# Fitting a nanobody to a charged helix on a glycosyl transferase domain

A helix that mixes charged and greasy side chains poses an awkward problem: a binder must cover the hydrocarbon without shutting the nearby charges away from water and leaving them unpartnered. This site, where aspartates and lysines surround an isoleucine, belongs to a glycosyl transferase family 28 C-terminal domain-containing protein from the Terrabacteria group. All structures and binding effects described here were computed, and none was measured.

Target sequence: MILVLLGTQNNSFHRLLEEVEKNIKNKTIQEEVIVQAGYTKFESKNMKIIDLMSKEELAEYQDKASLIITHGGVGSIISSIEKGKKVIAVPRKHEYGEHVNNHQIQIIKDFTDKGYIIGIENVEDLHDAIIKSKTFEPIKYQPNNSKMLKIIENFIENI

Starting nanobody (VHH) sequence: EVQLVESGGGLVQPGGSLRLSCAASGRISSIFAVGWFRQAPGQEREFVALIQWGGDITDYSDSAKGRFTISRDNAKNTVYLQMNSLKPEDTGVYFCAAVLQNGVRFDYWGQGTQVTVSS

In silico complex, binder last:
């Protein structure tokens, strides 16, 4: 199954779910899709929309996932790659009212450049990213305190 | 900077076979993977098969599994799609495309080769 993580931020990330829906309809995605929607409101017959997940529920879905599509939250990215999962990350952007700033773009770039994830900047690239993920072999994440502190610094994105 | 040229399309009867070729040239060391895509008239392009450029990992669409085989000849820088047990619904223009190691999009496309499955 494919797991989609929007996080629990108050701002909507409707654009990502619209793009996921397109990829289900065009059969690029043929697996079950489960969504941690947070505060994003979206109606679909093609996805299982869950507003909030417990920590335990989230971990269970992450363990079952064949692919994780996530917003650029450091917590969502780290918890997924620590489990050895394939991750596509899509940034929430200030210009769409999705975030207070554009720090997720840099977070995604940092993880992408290290080979941990497939980062995209534009939701339209999700189709090609899903296809690329089929042969993508992520570099094994090694939790290092100094590197983690720099990434966590970016996670404090509202300060 | 990367060029792709398809060949091997044609007319074949249902149940027949074809082998498509995709010859790569230019900056081929930057290629991450090569895929085959197809497009029937009035339909969107759909994924068929994918092969790592520098390795052996492959993947197939549900419609291709068990009938099609993607392979690569490193000496010729050529990717093949062996299509067996062809059906009328396999009719369309077949494109090869490349995604680079530092990219996410399939930015490099061949011209396409027509495959027609008809009695």
């Amino acid at each position: 199954m494919i797991l989609v993580l929007l996080g629990t931020q108050n701002n909507s990330f409707h654009r990502l779910l619209e793009e996921v829906e397109k990829n289900i309809k065009n059969k690029t995605i043929q697996e079950e899709v489960i969504v941690q929607a947070g505060y994003t409101k979206f109606e679909s017959k093609n996805m299982k929309i869950i507003d909030l997940m417990s920590k335990e529920e989230l971990a269970e879905y992450q363990d079952k996932a064949s692919l994780i599509i996530t917003h650029g939250g450091v917590g969502s990215i780290i918890s997924s790659i620590e489990k050895g999962k394939k991750v596509i990350a899509v940034p929430r952007k200030h210009e769409y009212g999705e975030h207070v700033n554009n720090h997720q773009i840099q977070i995604i770039k940092d993880f992408t450049d290290k080979g941990y994830i497939i980062g995209i900047e534009n939701v339209e690239d999700l189709h090609d990213a899903i296809i690329k993920s089929k042969t993508f072999e992520p570099i094994k994440y090694q939790p290092n305190n100094s590197k983690m502190l720099k990434i966590i610094e970016n996670f404090i994105e509202n300060i | 900077e990367v060029q792709l040229v398809e060949s091997g399309g044609g007319l074949v009867q249902p149940g027949g076979s074809l082998r498509l070729s995709c010859a790569a040239s230019g900056r081929i060391s930057s290629i991450f993977a090569v895929g085959w895509f197809r497009q029937a008239p009035g339909q969107e392009r759909e994924f068929v098969a994918l092969i790592q450029w520098g390795g052996d990992i492959t993947d197939y669409s549900d419609s291709a599994k068990g009938r099609f085989t993607i392979s690569r000849d490193n000496a010729k820088n050529t990717v093949y799609l062996q299509m067996n047990s062809l059906k009328p619904e396999d009719t369309g223009v077949y494109f090869c495309a490349a995604v680079l190691q530092n990219g996410v999009r399939f930015d490099y496309w061949g011209q396409g080769t027509q495959v027609t499955v008809s009695s």

Residues are numbered sequentially along each chain, without an antibody numbering scheme. In the starting model, the binder's Phe37, Phe47, Leu50 and Phe106 gathered around the target's Ile131. The CDR3 loop lay along the target from Asp125 to Lys132, CDR1 met Lys132 and Thr135, and CDR2 reached as far as Glu137. Each variant carried one swap in the binder and was compared with the incumbent, the best design up to that point.

## CDR3 and CDR2 along the helix

With glycine 103 to threonine, the binder was predicted to hold the target much more tightly. This CDR3 position made a backbone hydrogen bond to the target's Lys132 both before and after. The differences lay nearby: the binder's Val99 came to rest against Lys132, and its Val104 traded contact with the target's Asp125 for Asp128. Threonine is less flexible than glycine, so it may have steadied the loop in a better-fitting shape. This variant became the incumbent.

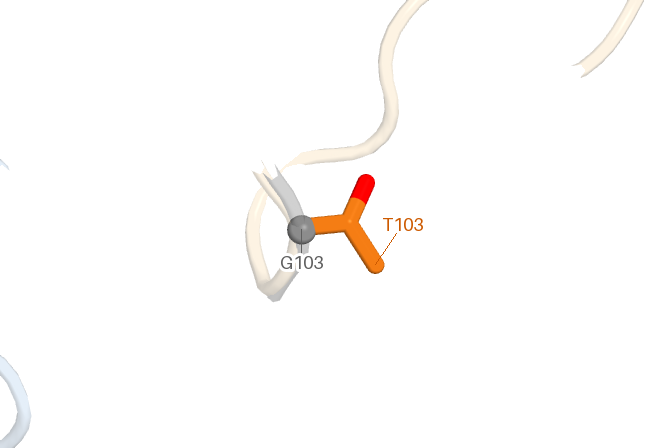
Glycine 103 to threonine, with the old side chain gray and the new one orange; target residues, blue in these close-ups, are too distant to be drawn here. These views use one predicted model apiece and draw its polar contacts as dashes; the description keeps to bonds found in a majority of the models.

The glutamine 52 to leucine variant lost a great deal of predicted affinity. In CDR2, Gln52 had lain against the target's Thr135 and hydrogen-bonded to both its backbone and Glu137. The variant could not be placed on the target with confidence. Leucine's side chain cannot form hydrogen bonds, which suggested that this spot needed a polar partner. Gln52 stayed.

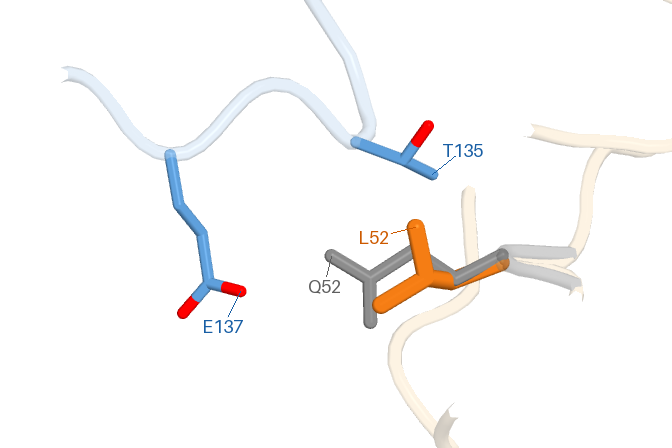
Glutamine 52 to leucine, laid onto the earlier design's pose, beside the target's Thr135 and Glu137.

Isoleucine 57 to proline, compared with the incumbent, produced looser binding in the model. Ile57 in CDR2 had leaned on the target's Thr135 and Glu137, whereas proline met Met148 in a different binding pose. Proline restricts the backbone and offers less reach, and either property could have unsettled the original fit. The swap was dropped.

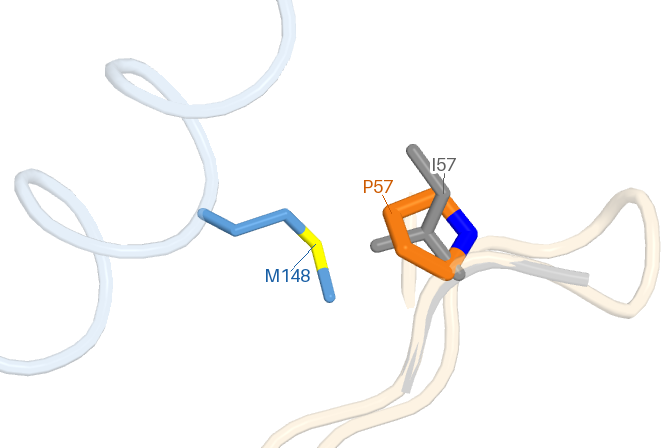
Isoleucine 57 to proline, with the old binder laid onto the new pose and the target's Met148 drawn.

## The loops around the target's Lys132

In predicted binding, the threonine 103 to proline variant was severely impaired. Thr103 had made a backbone hydrogen bond to the target's Lys132, and with proline no reliable arrangement of the complex emerged. Stiffness alone was evidently not enough here. Proline lacks a backbone amide hydrogen and allows few backbone angles, so it may have prevented a loop shape open to both glycine and threonine. Thr103 was retained.

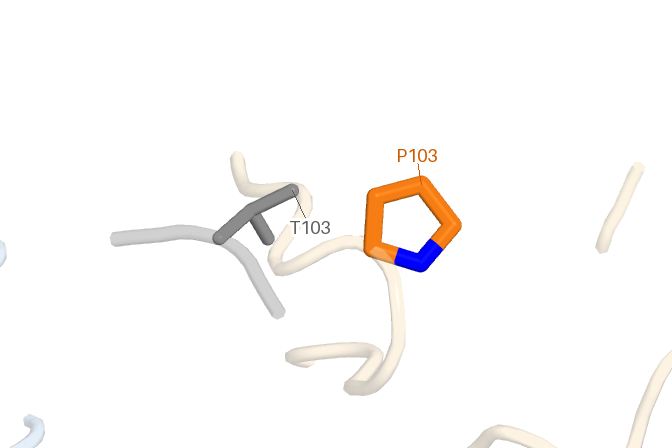
Threonine 103 to proline, laid onto the earlier design's pose, with no target residue near enough to be drawn.

Introduced into the incumbent, valine 99 to alanine caused a large computed loss of binding. Val99 in CDR3 had rested against the target's Lys132, whose long hydrocarbon stem can make a good nonpolar partner. The model found no convincing placement for the variant. Alanine was probably too short to maintain that contact or support the loop, and valine remained.

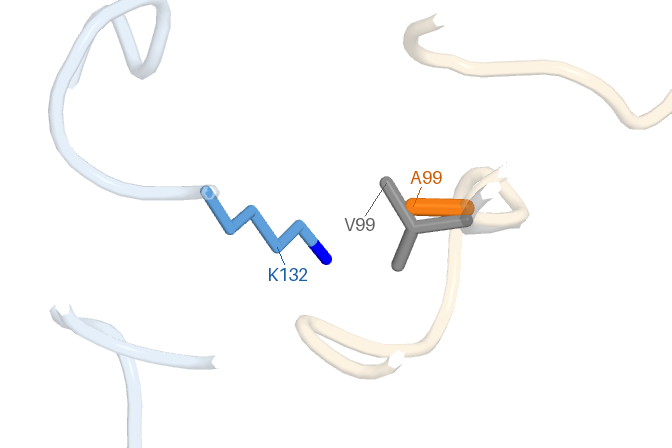
Valine 99 to alanine, laid onto the earlier design's pose, next to the target's Lys132.

With phenylalanine 32 to leucine, the binder was expected to grip more loosely. The CDR1 ring had spanned the target's Lys132, Thr135 and Phe136, but leucine reached only Lys132. Although the binder's Ala33 gained contact with Thr135, its Phe47 drew away from the target's Lys134. Hydrogen bonds also disappeared, from the binder's Gln52 to the Thr135 backbone and from its Leu100 backbone to Lys132. A flat ring seemed to seat the binder better than a branched chain did, and the incumbent stood.

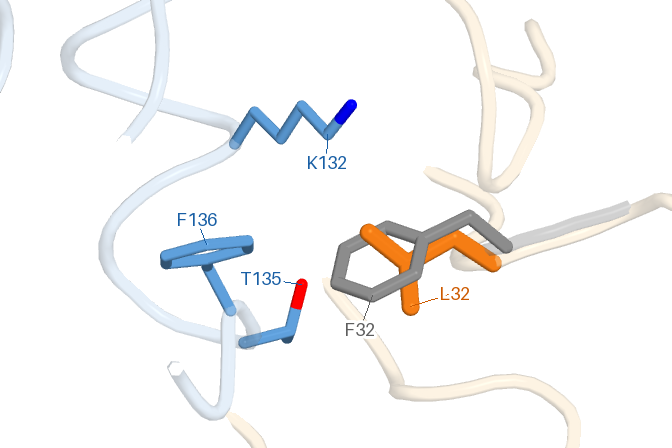
Phenylalanine 32 to leucine, shown with the target's Lys132, Thr135 and Phe136.

## Facing the target's Ile131, Lys134 and Thr135

The aspartate 59 to glycine variant suffered a steep fall in predicted affinity. Asp59 in CDR2 had lain against the target's Lys134 and formed a salt bridge with it, a close pairing of opposite charges. With glycine, the binder's position became uncertain. Removing the side chain presumably cost that pairing and may also have loosened the backbone. Asp59 was kept.

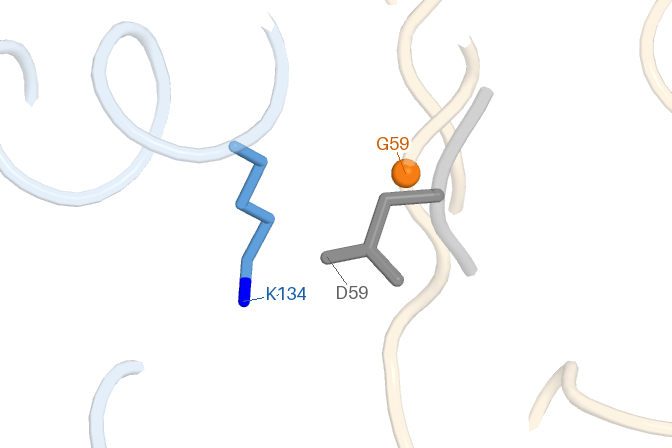
Aspartate 59 to glycine, shown with the target's Lys134.

Alanine 33 to leucine gave far weaker modelled binding than the incumbent. Ala33 in CDR1 had only grazed the target's Thr135, and the larger residue yielded no trustworthy pose. A light contact does not always mean spare room, and leucine probably crowded the helix or neighbouring binder residues. Alanine stayed in place.

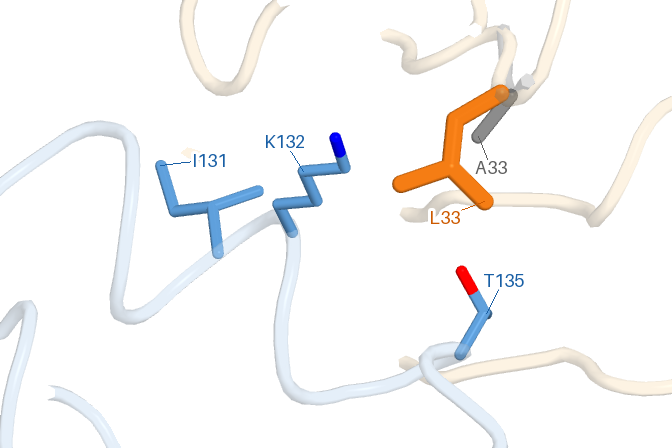
Alanine 33 to leucine, laid onto the earlier design's pose, near the target's Ile131, Lys132 and Thr135.

Binding was predicted to be badly impaired in the leucine 50 to arginine variant. Leu50 in CDR2 had nestled against the target's Ile131 and Thr135, while the arginine variant settled into no dependable pose. A long, positively charged side chain was probably a poor match for this largely nonpolar patch, especially with the target's lysines close by. The swap was discarded.

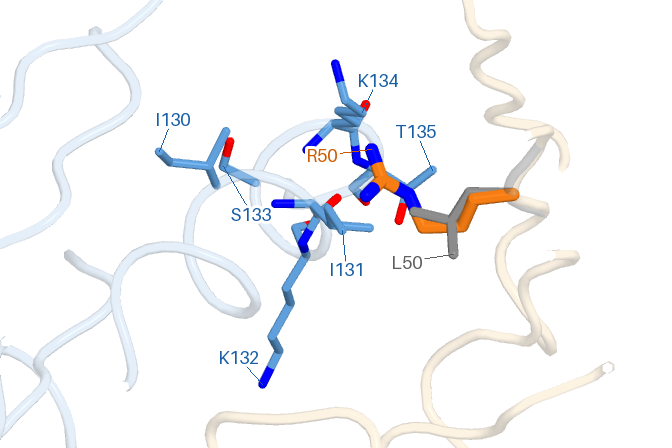
Leucine 50 to arginine, laid onto the earlier design's pose, with the target's Ile130, Ile131, Lys132, Ser133, Lys134 and Thr135.

Placed in the incumbent, aspartate 59 to glutamate brought a large predicted loss of binding. Glutamate preserved the negative charge that had paired with the target's Lys134, yet the complex could no longer be modelled confidently. Since glutamate is just one methylene group longer, the position appeared to depend on where the charge sat as well as on its presence. Aspartate again remained.

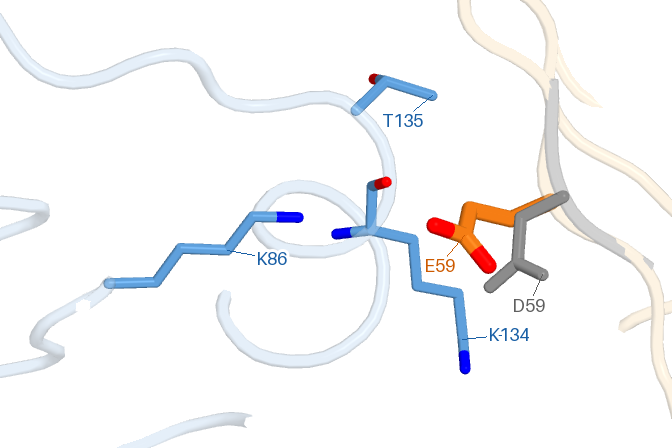
Aspartate 59 to glutamate, laid onto the earlier design's pose, with the target's Lys86, Lys134 and Thr135.

## The acidic end of the helix

With arginine 105 to asparagine, the binder was computed to attach much more weakly. Arg105 in CDR3 had lain along the target's Asp125 and formed a salt bridge with it. Asparagine instead hydrogen-bonded to Asp125 and Asp128. Those neutral bonds apparently could not replace a positive charge and a long contact surface beside the acidic pair, so Arg105 was retained.

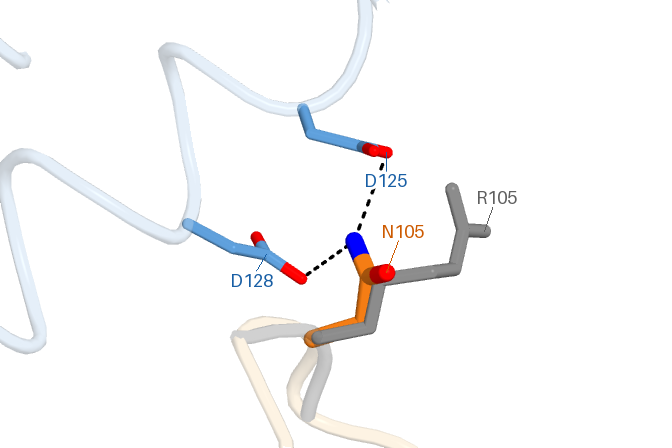
Arginine 105 to asparagine, shown with the target's Asp125 and Asp128.

## CDR1 and CDR2 around the target's Thr135

The phenylalanine 32 to histidine variant made a large gain in predicted affinity. Histidine gave up contact with the target's Phe136 but still lay against Lys132 and Thr135, and it added a hydrogen bond to Thr135. Unlike leucine, it preserved a flat ring, and its ring nitrogens probably suited these polar neighbours better than phenylalanine's hydrocarbon. This became the incumbent, carrying Thr103 with it.

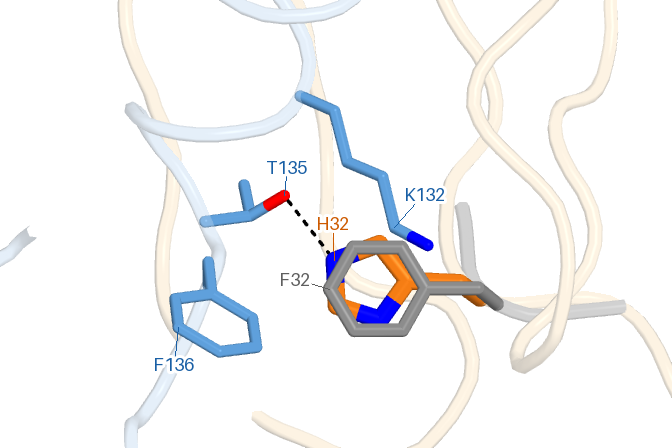
Phenylalanine 32 to histidine, shown with the target's Lys132, Thr135 and Phe136.

Leucine 50 to isoleucine, set against that incumbent, produced tighter predicted binding. Isoleucine kept the contacts with the target's Ile131 and Thr135 and also touched Lys134. The two residues are equal in size, but isoleucine branches closer to the backbone. That shape seemed to fill the patch better, without the charge and length that arginine had brought. Ile50 joined His32 and Thr103 in the new incumbent.

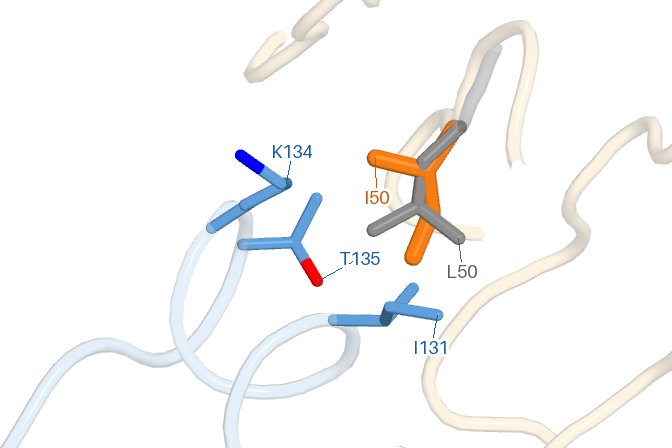
Leucine 50 to isoleucine, shown with the target's Ile131, Lys134 and Thr135.

For the aspartate 59 to tyrosine variant, modelled binding was heavily impaired. The salt bridge to the target's Lys134 vanished, and tyrosine lay against Leu149 and Ile152 in a shifted pose. The binder's Phe47 lost touch with Lys134, and its Ile50 left both Ile131 and Lys134. The new nonpolar contacts apparently did not repay those losses. Like glycine and glutamate, tyrosine pointed to a need for a short acidic side chain, and Asp59 stayed.

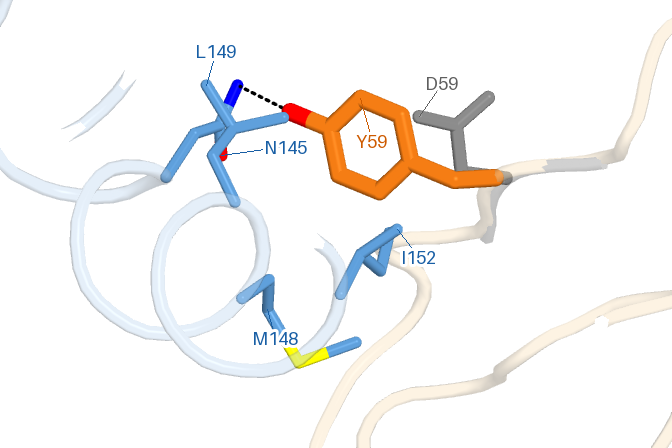
Aspartate 59 to tyrosine, with the old binder laid onto the new pose and the target's Asn145, Met148, Leu149 and Ile152 drawn.

Introduced into the incumbent, histidine 32 to isoleucine led to a large predicted loss of binding. Histidine had rested on the target's Lys132 and Thr135 and hydrogen-bonded to the latter, whereas isoleucine merely brushed Lys132. In the binder's CDR3, Leu100 and Gln101 lost their backbone hydrogen bonds to Lys132, and Val104 parted from the target's Asp128. As with leucine, replacing the ring disturbed contacts elsewhere, suggesting that it helped seat CDR3. His32 was kept.

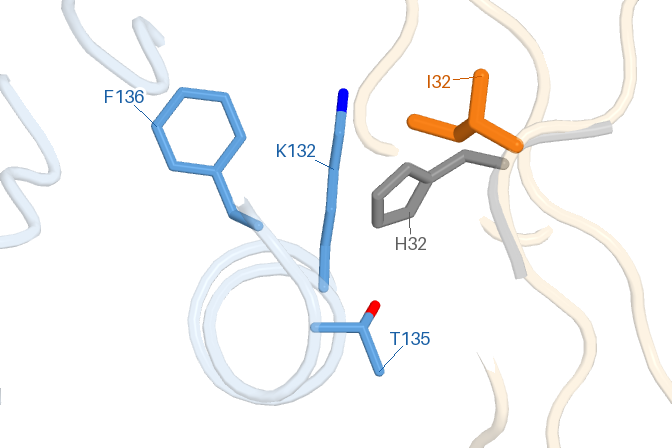
Histidine 32 to isoleucine, shown with the target's Lys132, Thr135 and Phe136.

## The assembled interface

The best design overall combined glycine 103 to threonine, phenylalanine 32 to histidine and leucine 50 to isoleucine. It was predicted to bind far better than the starting nanobody, and its interface was modelled with confidence.

Final sequence: EVQLVESGGGLVQPGGSLRLSCAASGRISSIHAVGWFRQAPGQEREFVAIIQWGGDITDYSDSAKGRFTISRDNAKNTVYLQMNSLKPEDTGVYFCAAVLQNTVRFDYWGQGTQVTVSS

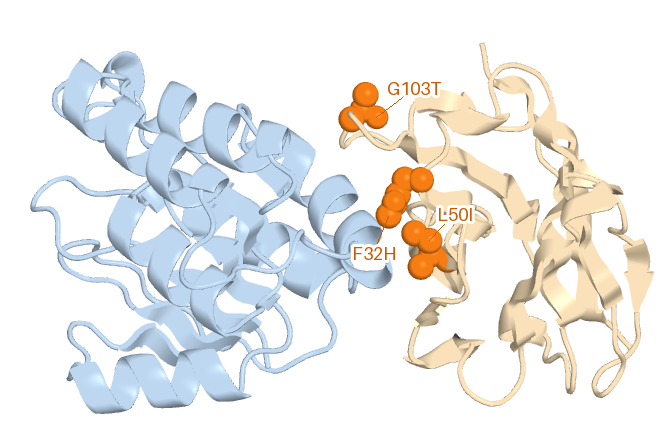
The whole final complex, with the target pale blue, the binder pale orange and the side chains that differ from the start as orange spheres.

## What this target wants from a binder

The predictions favored a nonpolar centre bordered by well-placed polar groups. The binder's Phe37, Phe47, Ile50 and Phe106 covered the target's Ile131, although only position 50 was varied, with isoleucine preferred. On either side, the models favored the binder's Arg105 opposite the target's Asp125 and its short, acidic Asp59 opposite Lys134.

Around the target's Thr135 and Glu137, the preferred binder residues were a flat, hydrogen-bonding ring at 32, a small side chain at 33, a polar amide at 52 and isoleucine at 57. At the target's Lys132, the models favored valine at binder position 99 and threonine at 103, in a loop that offered backbone hydrogen bonds.

The predictions argued against proline at 57 or 103, branched hydrocarbons at 32 or 52, extra bulk at 33, a trimmed side chain at 99 and arginine at 50. They also disfavored disturbing either salt bridge, even by lengthening Asp59 while keeping its charge.